Mutations in a minibinder against beta-phosphoglucomutase

A histidine on a surface helix of beta-phosphoglucomutase from Flavobacteriales marks the site studied here, offering both a ring to pack against and nitrogens for hydrogen bonding. The binder is a 68-residue helical miniprotein. All structures and outcomes come from computational prediction, and none has been tested experimentally.

Target sequence: MKNIPTFIFDLDGVITNTEQYHYEAWKEISHELEYNLTKNKNEELKGVSRDKCLLKILNWAKIKISDEKFNYLLEKKNKIYLEKISKIDSSNIVNGIYDFITAAKKHDHSIALYSSSKNANYILNKLDLHSFFDAIVDGNSVKFSKPDPEGFSLAAKLTKSNPENCVVFEDSEAGIVAGNKINMTTVGVGNSKKLNVANRVFKEFKEIKFEDFQKC

Starting binder sequence: MDALKIDPDAYRRWFRQFSRIARALRSRADRDALTQEFTAIVQEAFRGGDPEDIDRRMQALLRRFAGR

A model of the two together, with the target as the first chain:
């Protein structure tokens, strides 16, 4: 295995500024359930698979629904979300990401994605980012979602990387916990108070310098 | 589905070939088609399809787009 870091990225809120579209879609679904999904509660949905998100919302709303209604709401959320992301372009790439992954590829780092979303391949292709990655793990690739470490473990295996040489970029507590469980270095992007279990936290990705990971 | 059903060495070879071919393609439509079909075969591999059949189909796909 290489001694240089393998970089493993979350998608929403890290590579792309698409987290807002997930929130907007879930807010619409929650409104149908007569529940007001606040931004604070939405923080607990970041990094979580679609079905687990709906389970959390139902629990917060104290509502039980049929399996038929459950599947209907999952499909409805996905349709709303797909409409919102159908118009994304390079302006939706988080500032600093393109420079970072370009430098990492130039210096022969392995780059992987782990997203709880089932739409990750669509988004990366639409943004012309797909070919930068050596492995893409998404909601279709795993049995257990974040905070279970399965997806990060798989990303490490597919890149033939030792977990201790992996650096995780995440905007969610669930994702940070997942990486920590297998001794990856975790870098949070966002609110330092909410992501305080990460090894480092930066407010915005552009504050993270690729040069800080050279000669580790 | 168990993550160990896919051979990491095969996966890495596929991804490297895909990346090389995708970067060389002159048509956006060809790149989109290659990416869509590549993704579908990879997803099938994660679900535990026959490894020899999957590799054969992946190689056929990559050959079809090489040199376009």
């Amino acid at each position: 295995m290489k001694n240089i870091p393998t970089f493993i990225f979350d998608l929403d809120g890290v590579i792309t500024n698409t987290e807002q579209y997930h929130y907007e879609a879930w807010k619409e679904i929650s409104h149908e359930l007569e529940y007001n999904l606040t931004k604070n509660k939405n923080e607990e949905l970041k990094g979580v698979s679609r079905d687990k998100c709906l389970l959390k919302i139902l629990n917060w709303a104290k509502i039980k629904i049929s399996d038929e209604k459950f599947n209907y709401l999952l499909e409805k959320k996905n349709k709303i979300y797909l409409e919102k992301i159908s118009k994304i372009d390079s302006s939706n790439i988080v500032n600093g990401i393109y420079d970072f992954i370009t430098a990492a590829k130039k210096h022969d780092h392995s780059i992987a994605l782990y997203s709880s979303s089932k739409n990750a391949n669509y988004i990366l292709n639409k943004l012309d980012l797909h070919s930068f990655f050596d492995a893409i793990v998404d909601g279709n690739s795993v049995k257990f979602s974040k905070p279970d470490p399965e997806g990060f473990s798989l990303a490490a295996k597919l890149t033939k990387s030792n977990p201790e040489n992996c650096v995780v970029f995440e905007d969610s507590e669930a994702g940070i916990v997942a990486g920590n469980k297998i001794n990856m270095t975790t870098v949070g992007v966002g609110n330092s108070k909410k992501l305080n279990v990460a090894n480092r936290v930066f407010k915005e990705f552009k504050e993270i310098k690729f040069e800080d990971f050279q000669k580790c | 589905m168990d993550a160990l059903k896919i051979d990491p060495d095969a996966y890495r070879r596929w991804f490297r070939q895909f990346s090389r071919i995708a970067r060389a393609l002159r048509s956006r439509a060809d790149r989109d088609a290659l990416t869509q079909e590549f993704t579908a075969i990879v997803q099938e591999a994660f679900r535990g399809g026959d490894p020899e059949d999957i590799d054969r189909r992946m190689q056929a796909l990559l050959r079809r787009f090489a040199g376009r």

The histidine is the target's H130. In the starting model, F15 and F18 on the binder's first helix pack against it, while Y11 lies on the target's A135 and L158. The binder's second helix runs past the target's N125 and D128 and sets F46 against S141, L154 and L158. Each variant is made from the best design so far, called the baseline, and compared with it. All mutations are in the binder.

The first variant, R to N at position 12 with F to Y at position 46, is predicted to be a weaker binder than the baseline. R12 rests on the target's K160 despite their like charges, and F46 covers a largely nonpolar patch. The variant has no reliable pose, so its contacts are unknown. A hydroxyl may be unwelcome near L154 and L158, but the shorter side chain at position 12 could also be responsible.

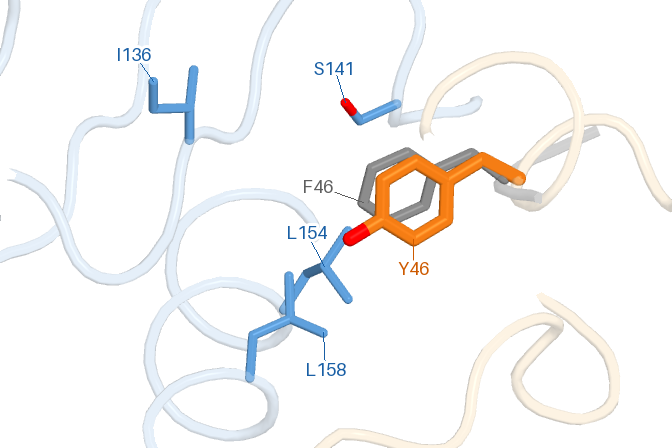
F to Y at position 46, overlaid on the baseline pose near target S141, L154 and L158, with the old side chain gray, the new one orange and target residues blue. Throughout, dashed lines are the polar contacts of just the one model drawn; the text goes by what most predictions agree on, which may be fewer bonds.

Y to R at position 11 with S to T at position 19 likely makes the binder much looser. Binder Y11 packs on target A135 and L158 and hydrogen bonds to the backbone of I136, whereas S19 only grazes S131 and F133. The variant cannot be placed with confidence. Exchanging a well-seated ring for a flexible, charged chain is a plausible cause, although the threonine may contribute.

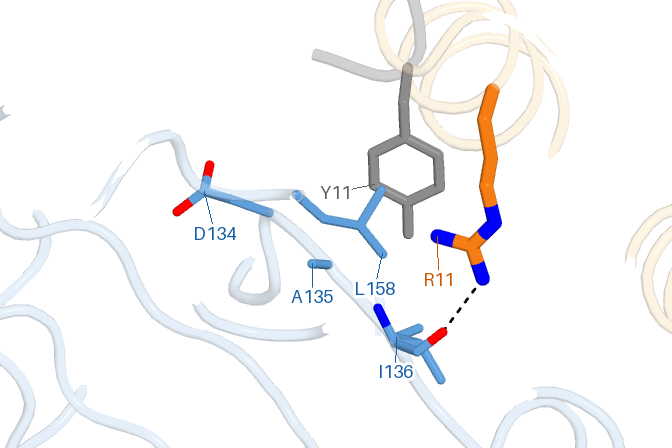
Y to R at position 11, near target A135, I136 and L158.

M to A at position 1 with F to S at position 46 weakens the predicted association and leaves the pose uncertain. M1, in the binder's opening loop, has no persistent contact to lose. Serine is too small and polar to cover the target's leucines as F46 does, which makes it the likelier cause, though it is not tested alone.

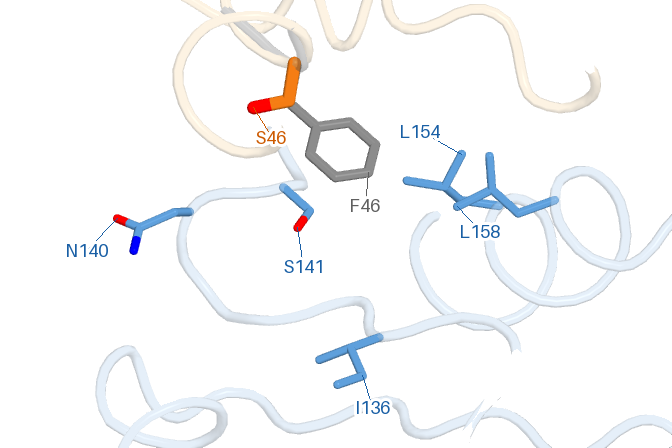
F to S at position 46, overlaid on the baseline pose near target S141, L154 and L158.

With Y to I at position 11 alone, predicted binding worsens, and no dependable pose emerges. Isoleucine is hydrophobic but lacks the reach, flat ring and hydroxyl of tyrosine. This suggests that nonpolar character is not enough beside the target's A135 and L158, and that shape or the hydrogen bond to I136 also matters.

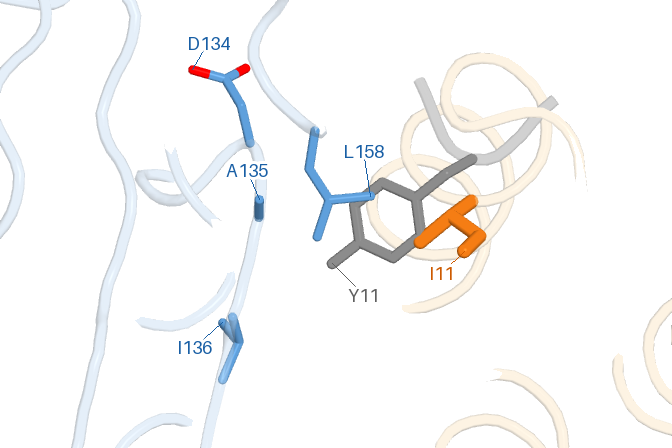
Y to I at position 11, near target A135, I136 and L158.

For R to V at position 12 with Q to R at position 43, the predicted binding outlook is strongly negative. Valine removes the long chain lying against target K160, and arginine adds bulk and charge where Q43, on the second helix, brushes D138 and N140. Without a trustworthy pose the effects cannot be separated, but relieving the like-charge pairing with K160 has brought no net benefit in either attempt.

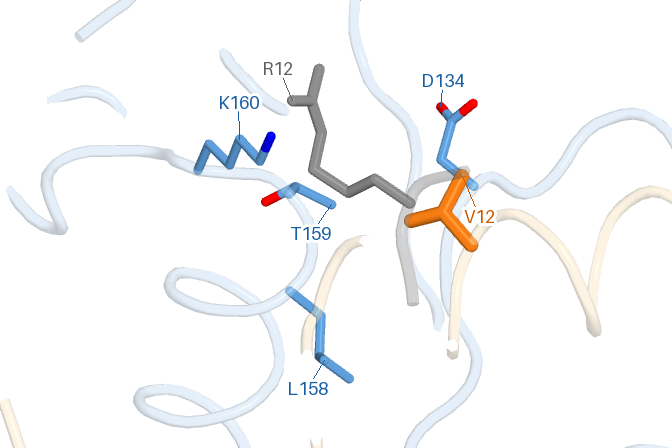
R to V at position 12, near target L158, T159 and K160.

The variant with I to N at position 6 is a weaker binder in the prediction, and its placement is unresolved. I6, in the opening loop, makes only marginal contact with target L158, which does little to explain the result. Its nonpolar side chain may help position the loop.

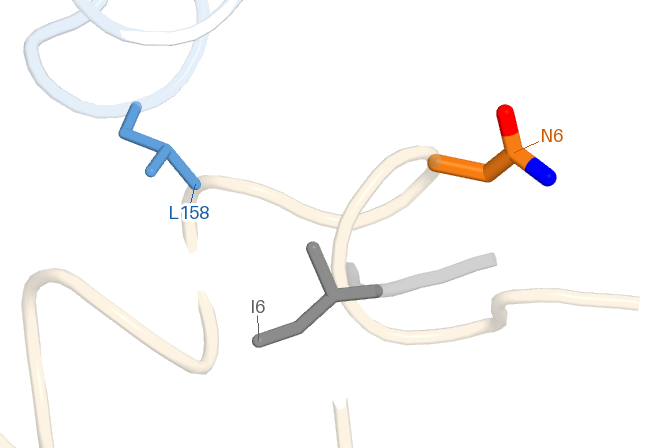
I to N at position 6, overlaid on the baseline pose near target L158.

Y to G at position 11 with F to D at position 18 is expected to make the binder far looser, and the model finds no settled pose. Glycine removes the side chain that meets target A135, I136 and L158, and it tends to destabilize helices. Aspartate replaces the ring on H130 with a small charged group. Either loss could be costly.

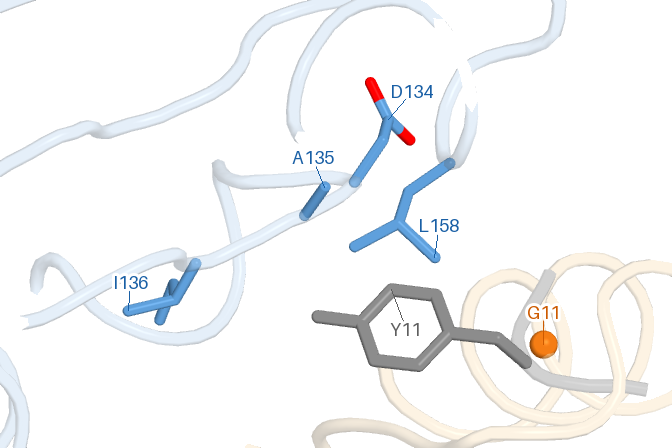
Y to G at position 11, overlaid on the baseline pose near target A135, I136 and L158.

R to F at position 28 strengthens the predicted association. This second-helix residue gives up a salt bridge with target D128 and instead packs on Y122, N125 and K126. Elsewhere, binder R12 loses contact with K160, and F15 with H130 and A135. The new packing apparently outweighs these losses, perhaps because an exposed salt bridge contributes little in water. This variant becomes the baseline.

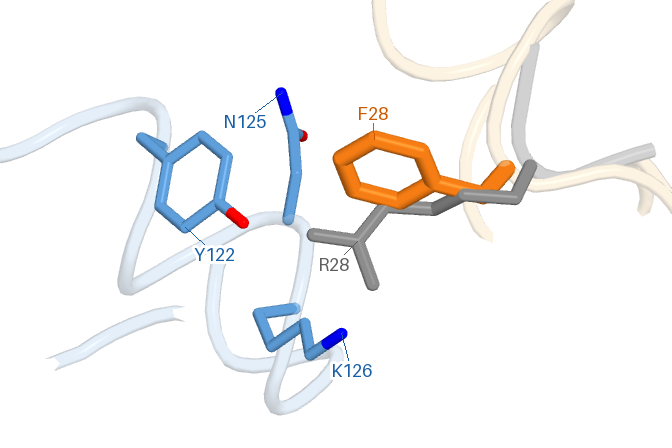
R to F at position 28, with the old binder overlaid on the new pose near target Y122, N125 and K126.

With R to N at position 23 and T to Y at position 35, predicted binding worsens sharply. N23 hydrogen bonds to target H130, whereas R23 only skimmed D128. Y35 packs on N121, N125 and H130 but lacks the threonine's hydrogen bond to N125. Binder A22 gains contact with H130 as F18 loses it, and R31 shifts its hydrogen bond from the backbone of N125 to the side chain. The bulky tyrosine may be crowding the histidine, although neither mutation is isolated.

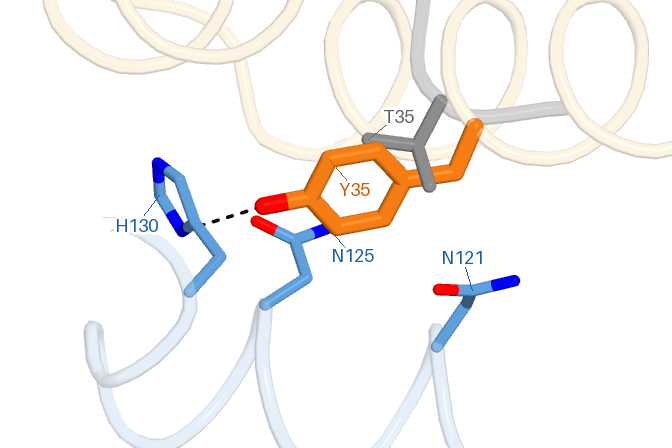
T to Y at position 35, near target N121, N125 and H130.

For M to F at position 1 with F to Y at position 18, the computed outlook is negative. Neither residue at position 1 holds a lasting contact. Y18 keeps the packing on target H130 and adds a hydrogen bond to it, so the contacts do not account for the decline.

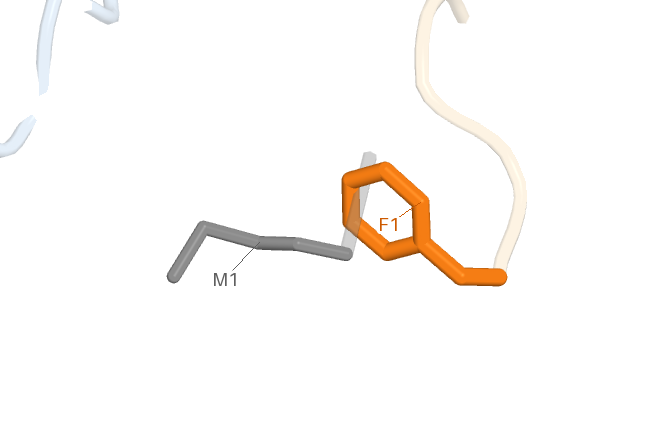
M to F at position 1, with the old binder overlaid on the new pose and no target residue near enough to draw.

The variant combining D to E at position 32 with Q to E at position 43 is predicted to be a much weaker binder. Position 32 trades a faint contact with target N125 for one with Y122, and E43 packs on N140 as the glutamine did. Binder F28 loses its packing on N125, and T39 its hydrogen bond to N121. A shift of the second helix, or repulsion between E43 and the target's nearby D138, could explain the drop.

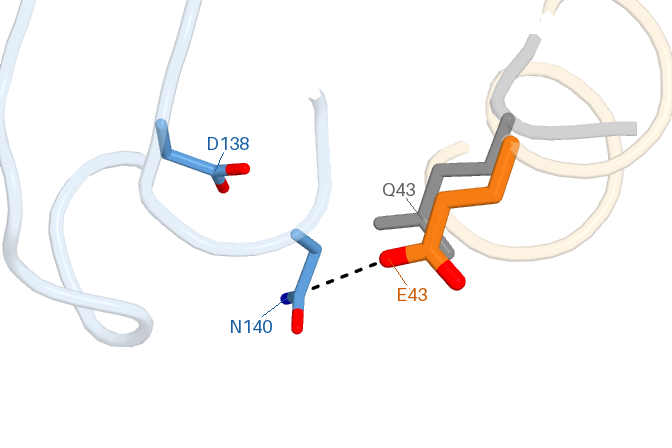
Q to E at position 43, near target D138 and N140.

F to R at position 15 with Q to N at position 43 likely makes the binder tighter. F15 packed on target F133, D134 and I136. R15 keeps the I136 contact and hydrogen bonds to the H130 side chain and the backbones of H130 and F133. N43 stays on N140 and adds packing and a hydrogen bond with S141, while binder D32 gains contact with Y122. Arginine plausibly suits the exposed backbone carbonyls, and asparagine the small polar loop residues, but the gain belongs to the pair. Both are carried forward.

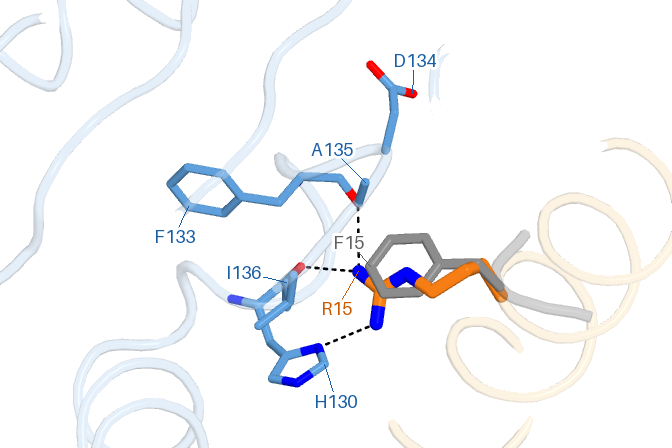
F to R at position 15, near target H130, F133 and I136.

T to V at position 35 leaves the predicted association essentially unaltered. The similarly shaped valine keeps the packing on target N121 and N125 but cannot hydrogen bond to N125, and binder N43 gains a hydrogen bond to D138. The threonine hydroxyl appears dispensable. The baseline is retained.

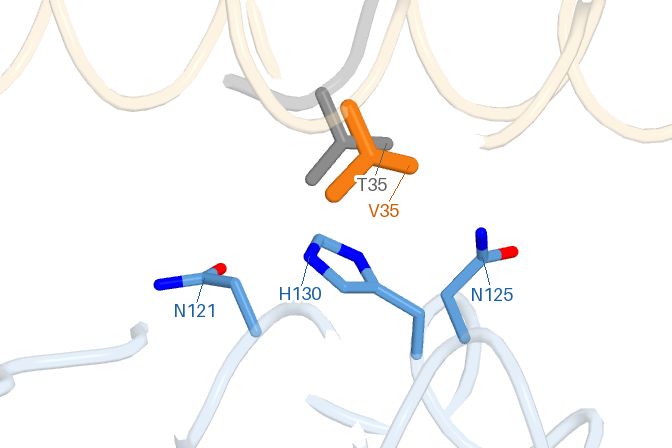
T to V at position 35, near target N121, N125 and H130.

With P to Q at position 8, predicted binding worsens greatly and the pose becomes unreliable. Binder P8 packs on target K160 at the start of the first helix. That modest contact hardly explains so large an effect, and the rigid proline may also help set the shape of the helix end.

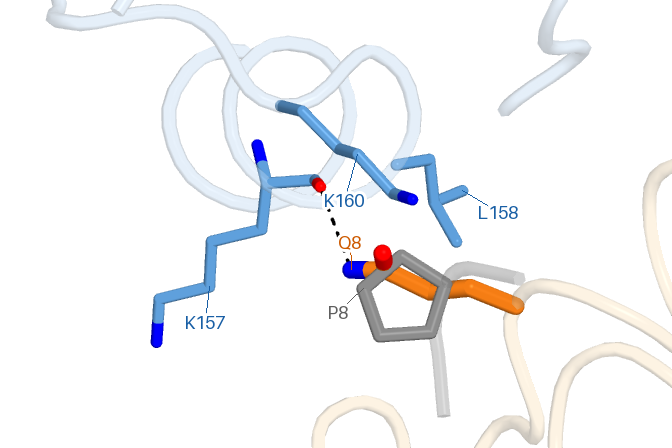
P to Q at position 8, near target K157, L158 and K160.

For F to R at position 28 with T to V at position 35, the modelled outlook is positive. The restored R28 makes no stable contact, giving up the packing on target Y122, N125 and K126, and V35 packs only on N125. Elsewhere, binder R12 regains K160, S19 hydrogen bonds to the backbone of S131, and D32 hydrogen bonds to N125. P8 leaves K160, D32 leaves Y122, and N43 loses its hydrogen bond to S141. Since valine alone was neutral and phenylalanine helped earlier, the gain may reflect a reseating of the binder that depends on the surrounding sequence. This variant becomes the baseline.

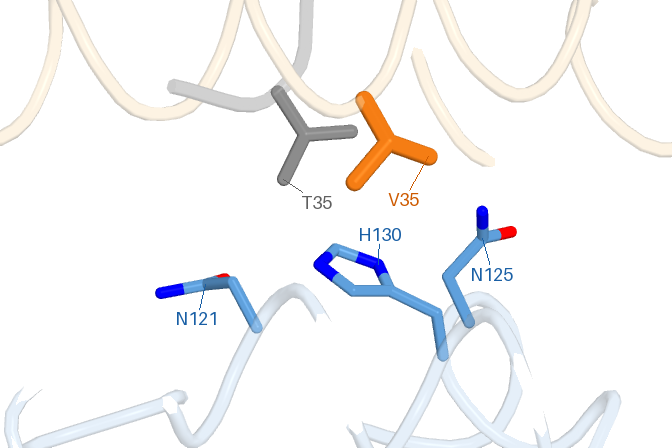
T to V at position 35, in the variant that also carries R28, near target N121, N125 and H130.

The variant with R to Y at position 15 and S to T at position 19 is expected to be a far weaker binder. Y15 keeps the hydrogen bonds to target H130 and packs on H130, F133, D134 and I136, but loses the bond to the F133 backbone. T19 packs on S131 in place of the serine's hydrogen bond to its backbone. Broader packing seemingly fails to replace these polar contacts, though either mutation could dominate.

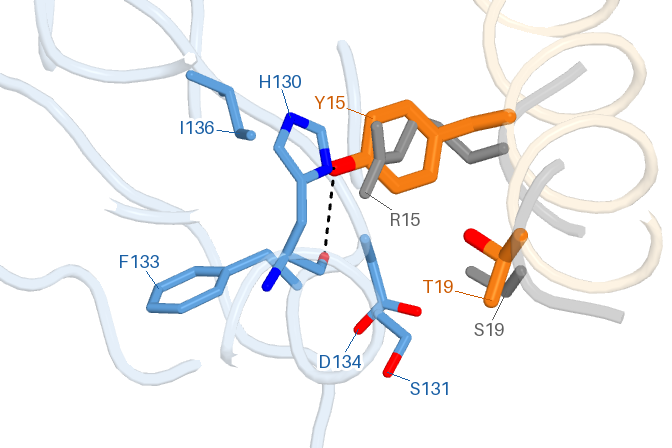
R to Y at position 15 and S to T at position 19, near target H130, S131, F133 and I136.

The best design overall differs from the start by F to R at position 15, T to V at position 35 and Q to N at position 43. It is predicted to bind far better than the starting design, with a confidently modelled interface.

Final binder sequence: MDALKIDPDAYRRWRRQFSRIARALRSRADRDALVQEFTAIVNEAFRGGDPEDIDRRMQALLRRFAGR

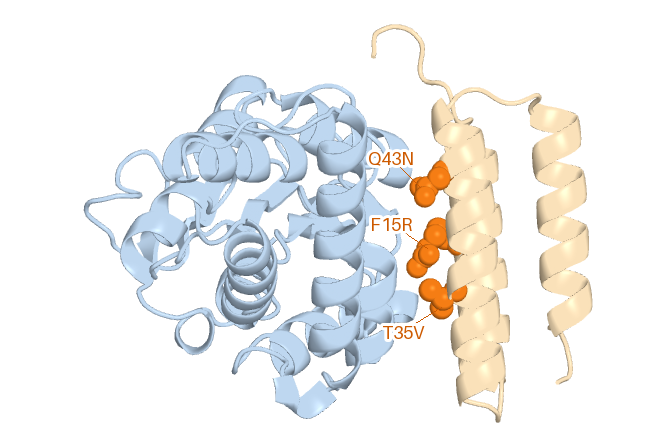
The final complex, with the target pale blue, the binder pale orange and the side chains that differ from the start as orange spheres.

Against this target, the predictions favor aromatic packing combined with hydrogen bonds to exposed backbone. Binder Y11 supplies both at the target's A135, I136 and L158, while F46 covers L154 and L158 and F18 rests on H130. Donors at binder positions 15 and 19, arginine and serine, suit the target backbone from H130 to F133. At the target's K160, the favored arrangement is a salt bridge from binder D9 and packing by the long R12. On the second helix, D32 hydrogen bonds to target N125, a small branched residue fits position 35, and a short neutral amide at position 43 meets N140. The preference at position 28 depends on context.

The predictions argue against replacing the binder's Y11, I6 or P8 with the residues tried. With less certainty, because these mutations come in pairs, they also disfavor hydroxyl-bearing residues at position 46, shorter chains at 12, aspartate or tyrosine at 18, threonine at 19, tyrosine at 15 or 35, and either charge at 43.